# Mutations in a minibinder against a DUF4262 protein

The target is a bacterial DUF4262 domain-containing protein, and the sequence used may represent a single domain of it.

Target sequence: MADRQTHRDETVAEHIQRYGWHCLHVQPEHPDQVPFSYTIGFNQCHQAPEVMVFNMPRDRAHALLSACAAMLAEGHRIQPGIRNGDVLSGGYDVIFKRVDPRFHREYLGMALRHAPETPLDAVVMFLPDADHRYPWEDGYAYVDVSEALGIVQQRSQGQPL

Starting minibinder, 63 residues: MSELDKAVEELRKAIKERDEDKIYAVLDRYKYRPFFILREGNRLELSFIDEEGYEWYMKVRLD

The site centres on the target strand from His22 to Val26 and the following loop, Gln27 to Glu29. Around these lie the target's N-terminal segment and helices bearing His15, Arg58, Asp59, His62, Met110 and Arg113. The binder's third strand pairs with the target strand through backbone hydrogen bonds.

Nothing here is measured in a laboratory: the structures are predictions, and each effect is computed from the modelled interface. Each design is made from, and compared with, the best design so far.

## E55S

Binder Glu55, in the third strand, forms a salt bridge with target Arg8, hydrogen bonds to His22 and rests against Leu24. The E55S variant is predicted to bind less strongly. Serine keeps only the backbone hydrogen bond to target His25, probably because it is too short to reach the neighbouring side chains. The starting design is retained.

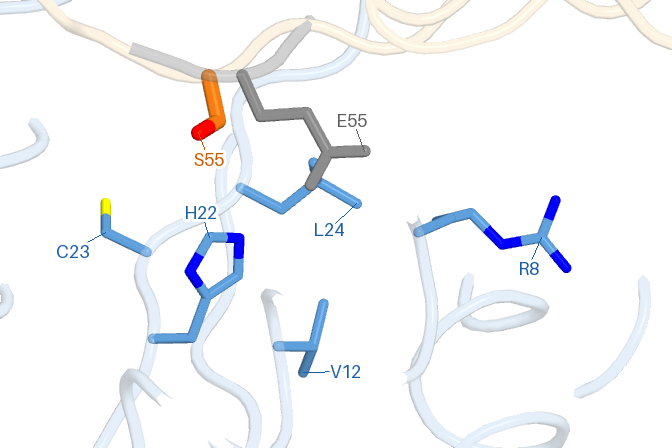
E55S, with the old side chain in gray, the new one in orange, and target Arg8, His22, Leu24 and their neighbours in blue. Each close-up shows one of several predicted models, with close polar atoms joined by dashes; the description keeps to bonds found in a majority of the models.

## E55H

The same Glu55, which contacts target Arg8, His22 and Leu24, becomes histidine. The prediction is that E55H enhances binding, and it is carried forward. His55 gives up the salt bridge but keeps the backbone pairing, the hydrogen bond to target His22 and the contact with Leu24, while adding packing against His22. A ring that both packs and hydrogen bonds may suit this spot better than a charge. Elsewhere, binder Arg33 gains a salt bridge to target Asp9, and binder Phe35 leaves target His7, Arg8 and Thr11.

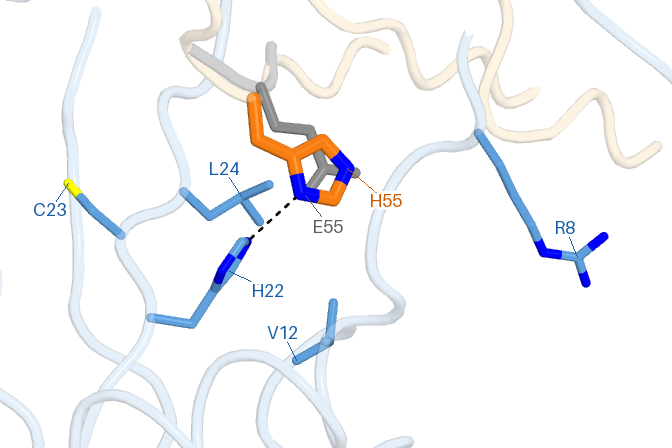
E55H beside target Arg8, Val12, His22 and Leu24.

## Y57F

Binder Tyr57 lies against target Leu24, Val26 and Met110 and pairs through its backbone with His25 and Gln27. Should the binder carry Y57F, its affinity is expected to fall sharply. Phenylalanine preserves the strand contacts but loses target Met110, and the binder shifts, breaking salt bridges elsewhere. Only the hydroxyl is removed, which suggests that it helps seat the ring against the target helix.

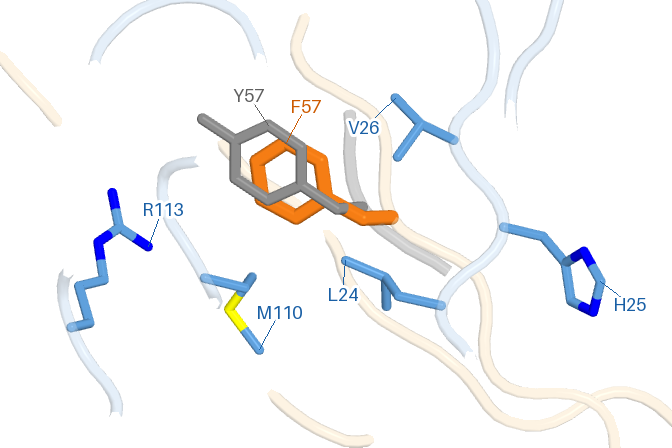
Y57F with target Leu24, Val26, Met110 and Arg113.

## F36L

Binder Phe36, in the first strand, also contacts target Met110. For predicted binding, F36L is strongly detrimental. Leucine only grazes target Met110 and Arg113, and the binder changes position. Hydrophobicity alone appears insufficient here, with the reach and flat face of the ring likely to matter.

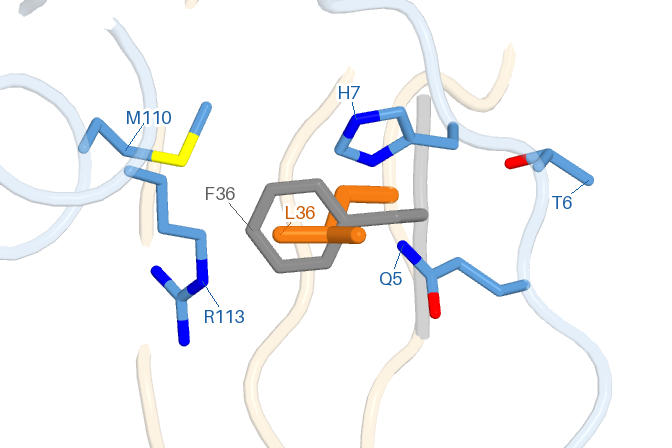
F36L near target Gln5, His7, Met110 and Arg113.

## R43Y+W56H

Binder Arg43, in the second strand, forms a salt bridge with target Glu29, while binder Trp56, in the third, spans target His25, Val26, Gln27 and Arg58. Grafting R43Y+W56H onto the best design so far greatly loosens its modelled grip. The binder moves, and neither new residue holds a stable contact. The lost charge, the smaller aromatic surface or both could be responsible.

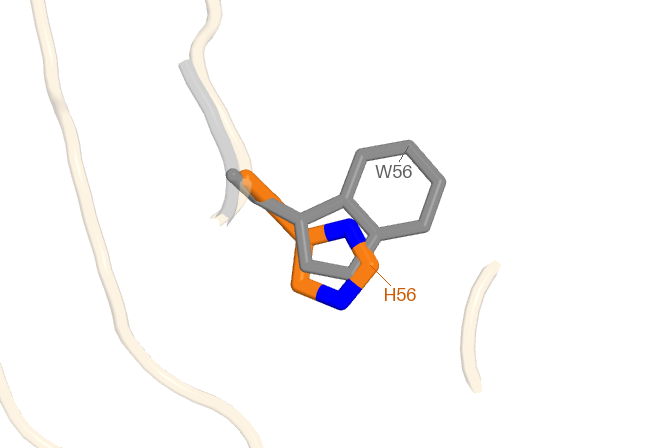
W56H, with the old binder laid onto the new pose and no target residue near enough to draw.

## H55Y+M58I

In the binder's third strand, His55 engages target His22, Leu24 and His25, whereas Met58 just brushes target Gln27. The H55Y+M58I variant is predicted to bind far less strongly. No reliable binding arrangement emerges, so new contacts cannot be read. Tyrosine may be too bulky beside target His22, but its effect cannot be separated from that of M58I.

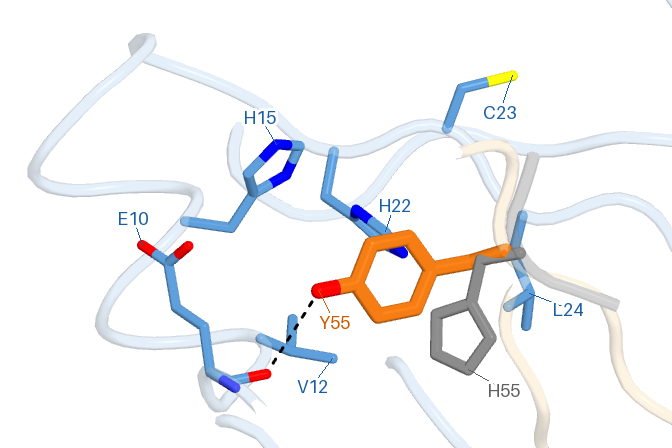
H55Y with target Val12, His15, His22 and Leu24.

## I49V

Binder Ile49, in the second strand, makes marginal contact with target Asp9. The computed call for I49V is a large reduction in binding. Valine touches Asp9 just as lightly, while binder His55 loses its hydrogen bond to target His22 and its contact with Leu24, and binder Glu51 loses its salt bridge to target Arg58. The local contacts do not explain the drop; altered packing within the binder is one possibility.

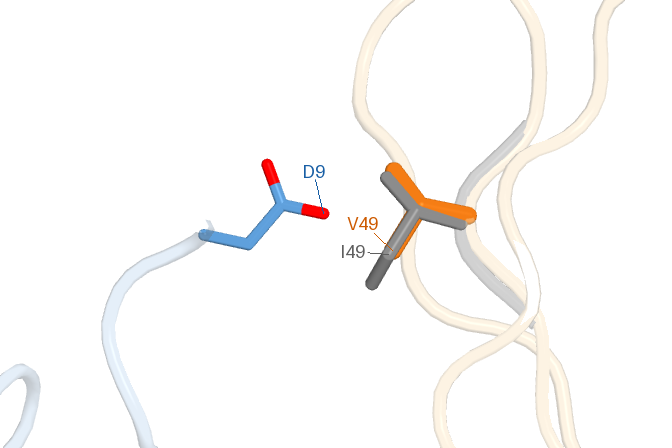
I49V and target Asp9.

## E45P

Binder Glu45, also in the second strand, forms a salt bridge with target Arg113. Should the binder carry E45P, its predicted affinity falls steeply. The binder can no longer be placed on the target with confidence. Proline removes both the charge and a backbone hydrogen bond donor, so it probably disturbs the sheet as well as the ion pair.

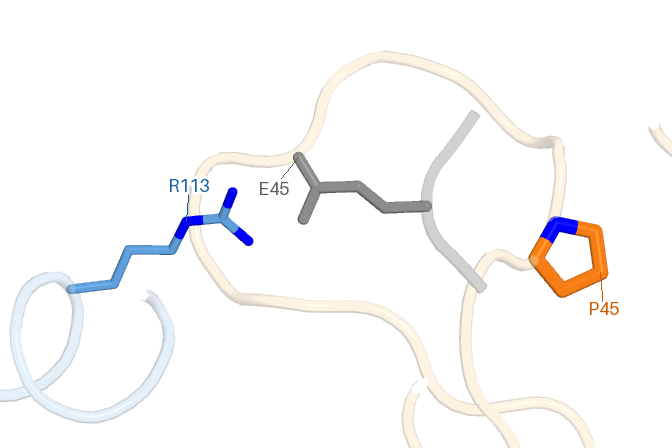
E45P near target Arg113, with the variant laid onto the earlier design's pose.

## V8Y

Binder Val8, in the first helix, sits against target Gln27. For binding to the target, V8Y is computed to be highly detrimental. Tyrosine keeps that contact and hydrogen bonds to the backbone of target Pro28, but binder Arg12 loses its own bond to that backbone. The large ring may displace a more useful interaction than the one it supplies.

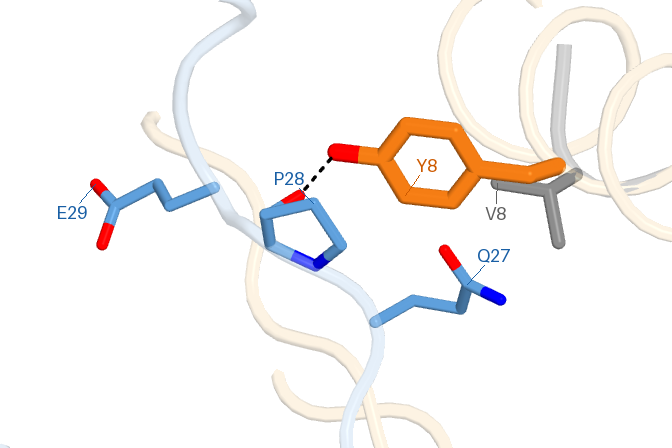
V8Y beside target Gln27, Pro28 and Glu29.

## R43N

Binder Arg43, which lies along target Glu29 and pairs with its charge, is now mutated alone. Introducing R43N into the best design so far markedly loosens its predicted grip. Asparagine finds no lasting partner, and the binder shifts, parting its Trp56 from target Val26 and its Tyr57 from target Met110. A long, positive side chain plausibly helps orient the binder at this loop.

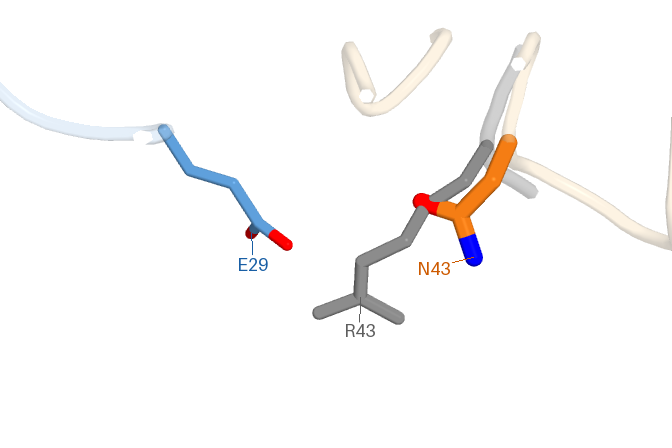
R43N and target Glu29.

## R43Y+I49L

This design replaces binder Arg43, the partner of target Glu29, together with binder Ile49, which skims target Asp9. The R43Y+I49L variant is expected to bind much less strongly. Tyr43 scarcely reaches Glu29, Leu49 has no persistent target contact, and binder Glu40 loses its salt bridge to target Arg113. Both positions also fare badly in single mutants, so either change could contribute.

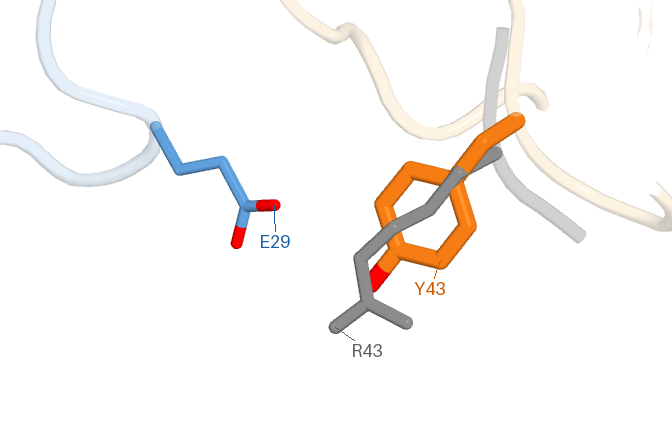
R43Y and target Glu29.

## I23V+M58I

Binder Ile23, in the second helix, has no consistent contact with the target, and binder Met58 lightly touches target Gln27. The prediction for I23V+M58I is greatly reduced binding. The complex has no dependable geometry, leaving no contacts to explain the result. M58I also occurs in the earlier pair that behaves this way, which casts suspicion on it without isolating it.

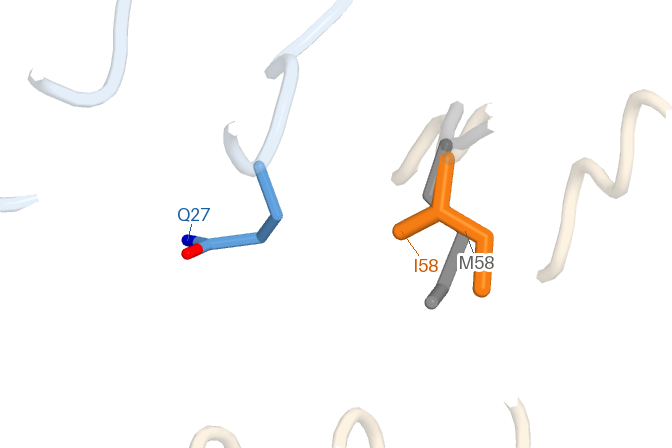
M58I and target Gln27.

## Y54D

Binder Tyr54, in the third strand, covers target His25, Arg58, Asp59 and His62. Should the binder carry Y54D, its affinity is predicted to fall a long way. Aspartate still touches target His25 and forms a salt bridge with Arg58, but it loses His62 and brings a negative charge close to Asp59. Repulsion and reduced packing probably outweigh the new ion pair.

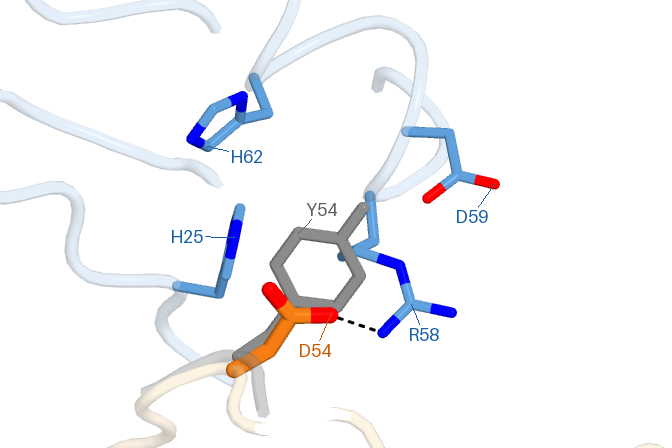
Y54D among target His25, Arg58, Asp59 and His62.

## E45Q

Binder Glu45, paired with target Arg113, becomes its neutral amide counterpart. For modelled binding, E45Q is severely detrimental. Glutamine makes only a glancing contact with Arg113. Because it is similar in size and fits readily in a strand, the result points to the negative charge itself, which proline also lacks.

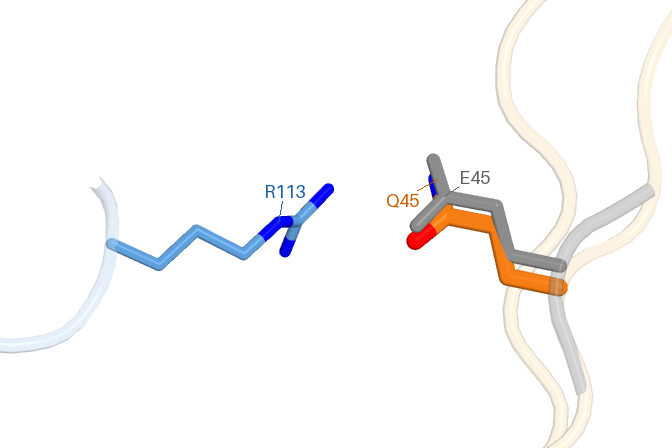
E45Q and target Arg113.

## L4M

Binder Leu4, in the first helix, is at the edge of contact with target Gln27 and Arg58. Adding L4M to the best design so far loosens its computed grip. Methionine grazes only Gln27. Binder Tyr54 gains a hydrogen bond to target Asp59, but binder Glu52 approaches the same acid, and binder Arg33 and Glu51 lose their salt bridges. The effect is probably indirect, through small changes in how the binder sits.

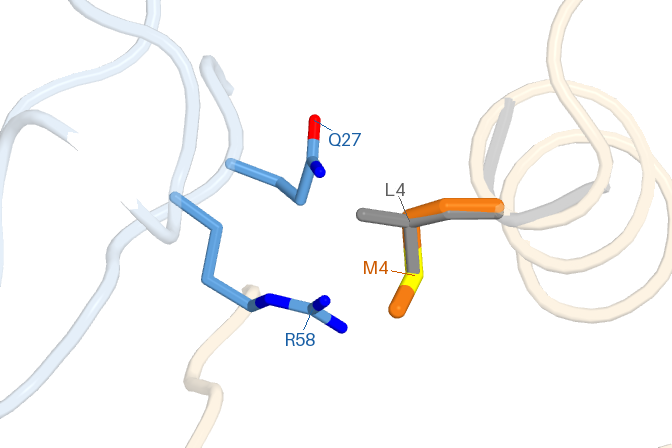
L4M near target Gln27 and Arg58.

## R12E

Binder Arg12, in the first helix, hydrogen bonds to the backbone of target Pro28. The R12E variant is predicted to bind far more weakly. Glutamate makes no sustained contact, presumably because it cannot donate a hydrogen bond to a backbone carbonyl. Its charge may also be unwelcome near target Glu29.

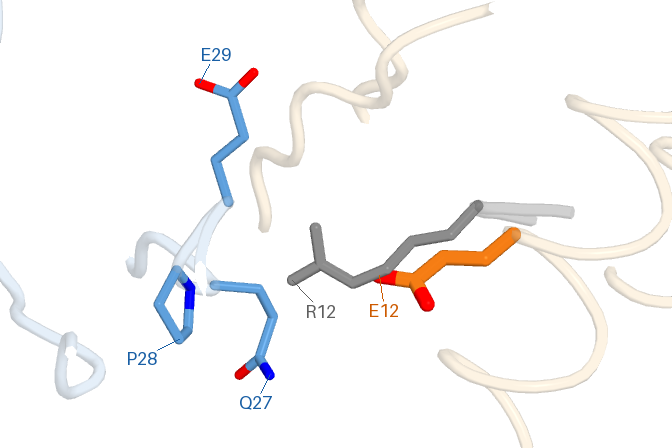
R12E beside target Gln27, Pro28 and Glu29.

## F35N+I37L

In the binder's first strand, Phe35 now rests on target Val12, while Ile37 has no regular target partner. The computed call is that F35N+I37L enhances binding, and both mutations are carried forward with E55H. Asn35 only brushes target His7, and Leu37 target Ala2. Binder His55 gains packing against target His15 while losing its hydrogen bond to His22 and its contact with Leu24. This reseating may help, but the contacts give no clear explanation, and neither mutation can be credited alone.

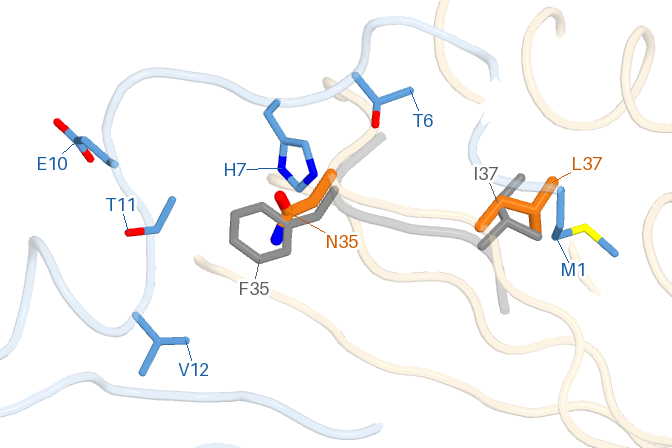
F35N+I37L with target Met1, His7, Thr11 and Val12.

## R39N

Binder Arg39, in the first strand, lies against target Met1. Should the binder carry R39N, its predicted affinity holds roughly steady, and the mutation is not retained. Asparagine has no stable target contact, suggesting that the Met1 interaction is dispensable. Binder Arg43 also parts from target Glu29, so that salt bridge alone may not explain the sensitivity of position 43.

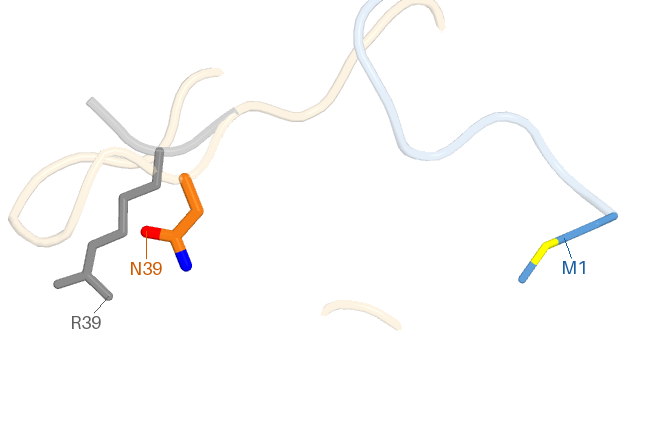
R39N and target Met1.

## R12M+E52D

Binder Arg12 bonds to the backbone of target Pro28, and binder Glu52, in a loop, only just reaches target Arg58. For predicted binding, R12M+E52D is strongly detrimental. Met12 contacts target Glu29 but loses the hydrogen bond, while Asp52 gains a salt bridge to target Arg58. Binder Asp21 also loses its salt bridge to target Arg4. A cost from removing the Arg12 bond would agree with R12E and V8Y, although E52D is not tested alone.

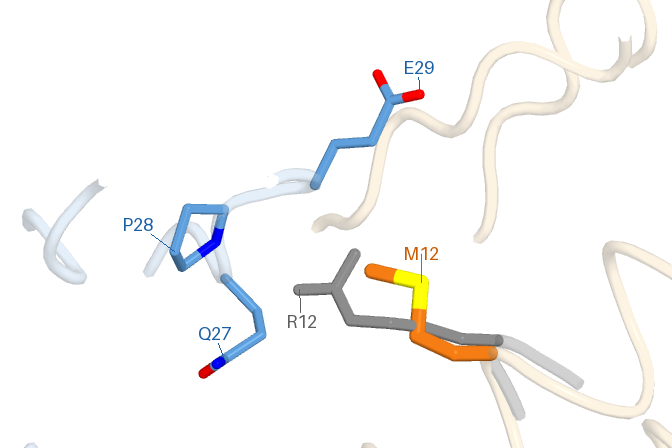
R12M beside target Gln27, Pro28 and Glu29.

## F35N+I37L+E55H

The best design overall carries F35N+I37L+E55H. It is predicted to bind far better than the starting design, and its interface is modelled with confidence.

Final sequence: MSELDKAVEELRKAIKERDEDKIYAVLDRYKYRPNFLLREGNRLELSFIDEEGYHWYMKVRLD

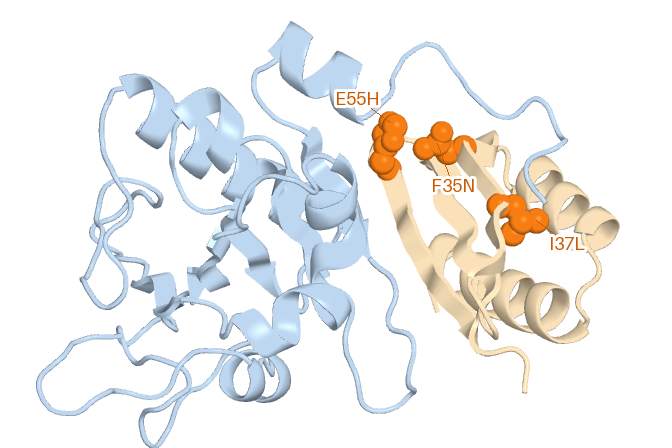
The final complex, with the target in pale blue, the binder in pale orange and the F35N, I37L and E55H side chains as orange spheres.

## What the target wants from a binder

The predictions favor a binder strand that pairs with target His25 and Gln27 and presents a run of aromatic side chains. Binder Tyr54 covers the patch around target Arg58 and His62, Trp56 lies along the target strand, and Tyr57 joins Phe36 against target Met110. At binder position 55, histidine packed against target His15 and His22 carries the final interface, and histidine is preferred there to glutamate or serine. Binder Asn35 and Leu37 are favored as a pair despite little direct contact.

Around this core, the predictions favor a long hydrogen bond donor at binder position 12 for the backbone of target Pro28, a negative charge at 45 for target Arg113, and arginine at 43 near target Glu29. Binder Asp50 and Glu51 complement target Arg58, though neither is mutated, and binder position 39 tolerates asparagine.

The predictions disfavor trimming the binder's aromatics at 36, 54 and 57, placing an acid beside target Asp59, putting proline in the second strand, or crowding binder Arg12 with a large residue at position 8. They also favor keeping binder Leu4, Ile49 and, less certainly, Met58, where even conservative mutations accompany weaker predicted binding although these residues hardly touch the target.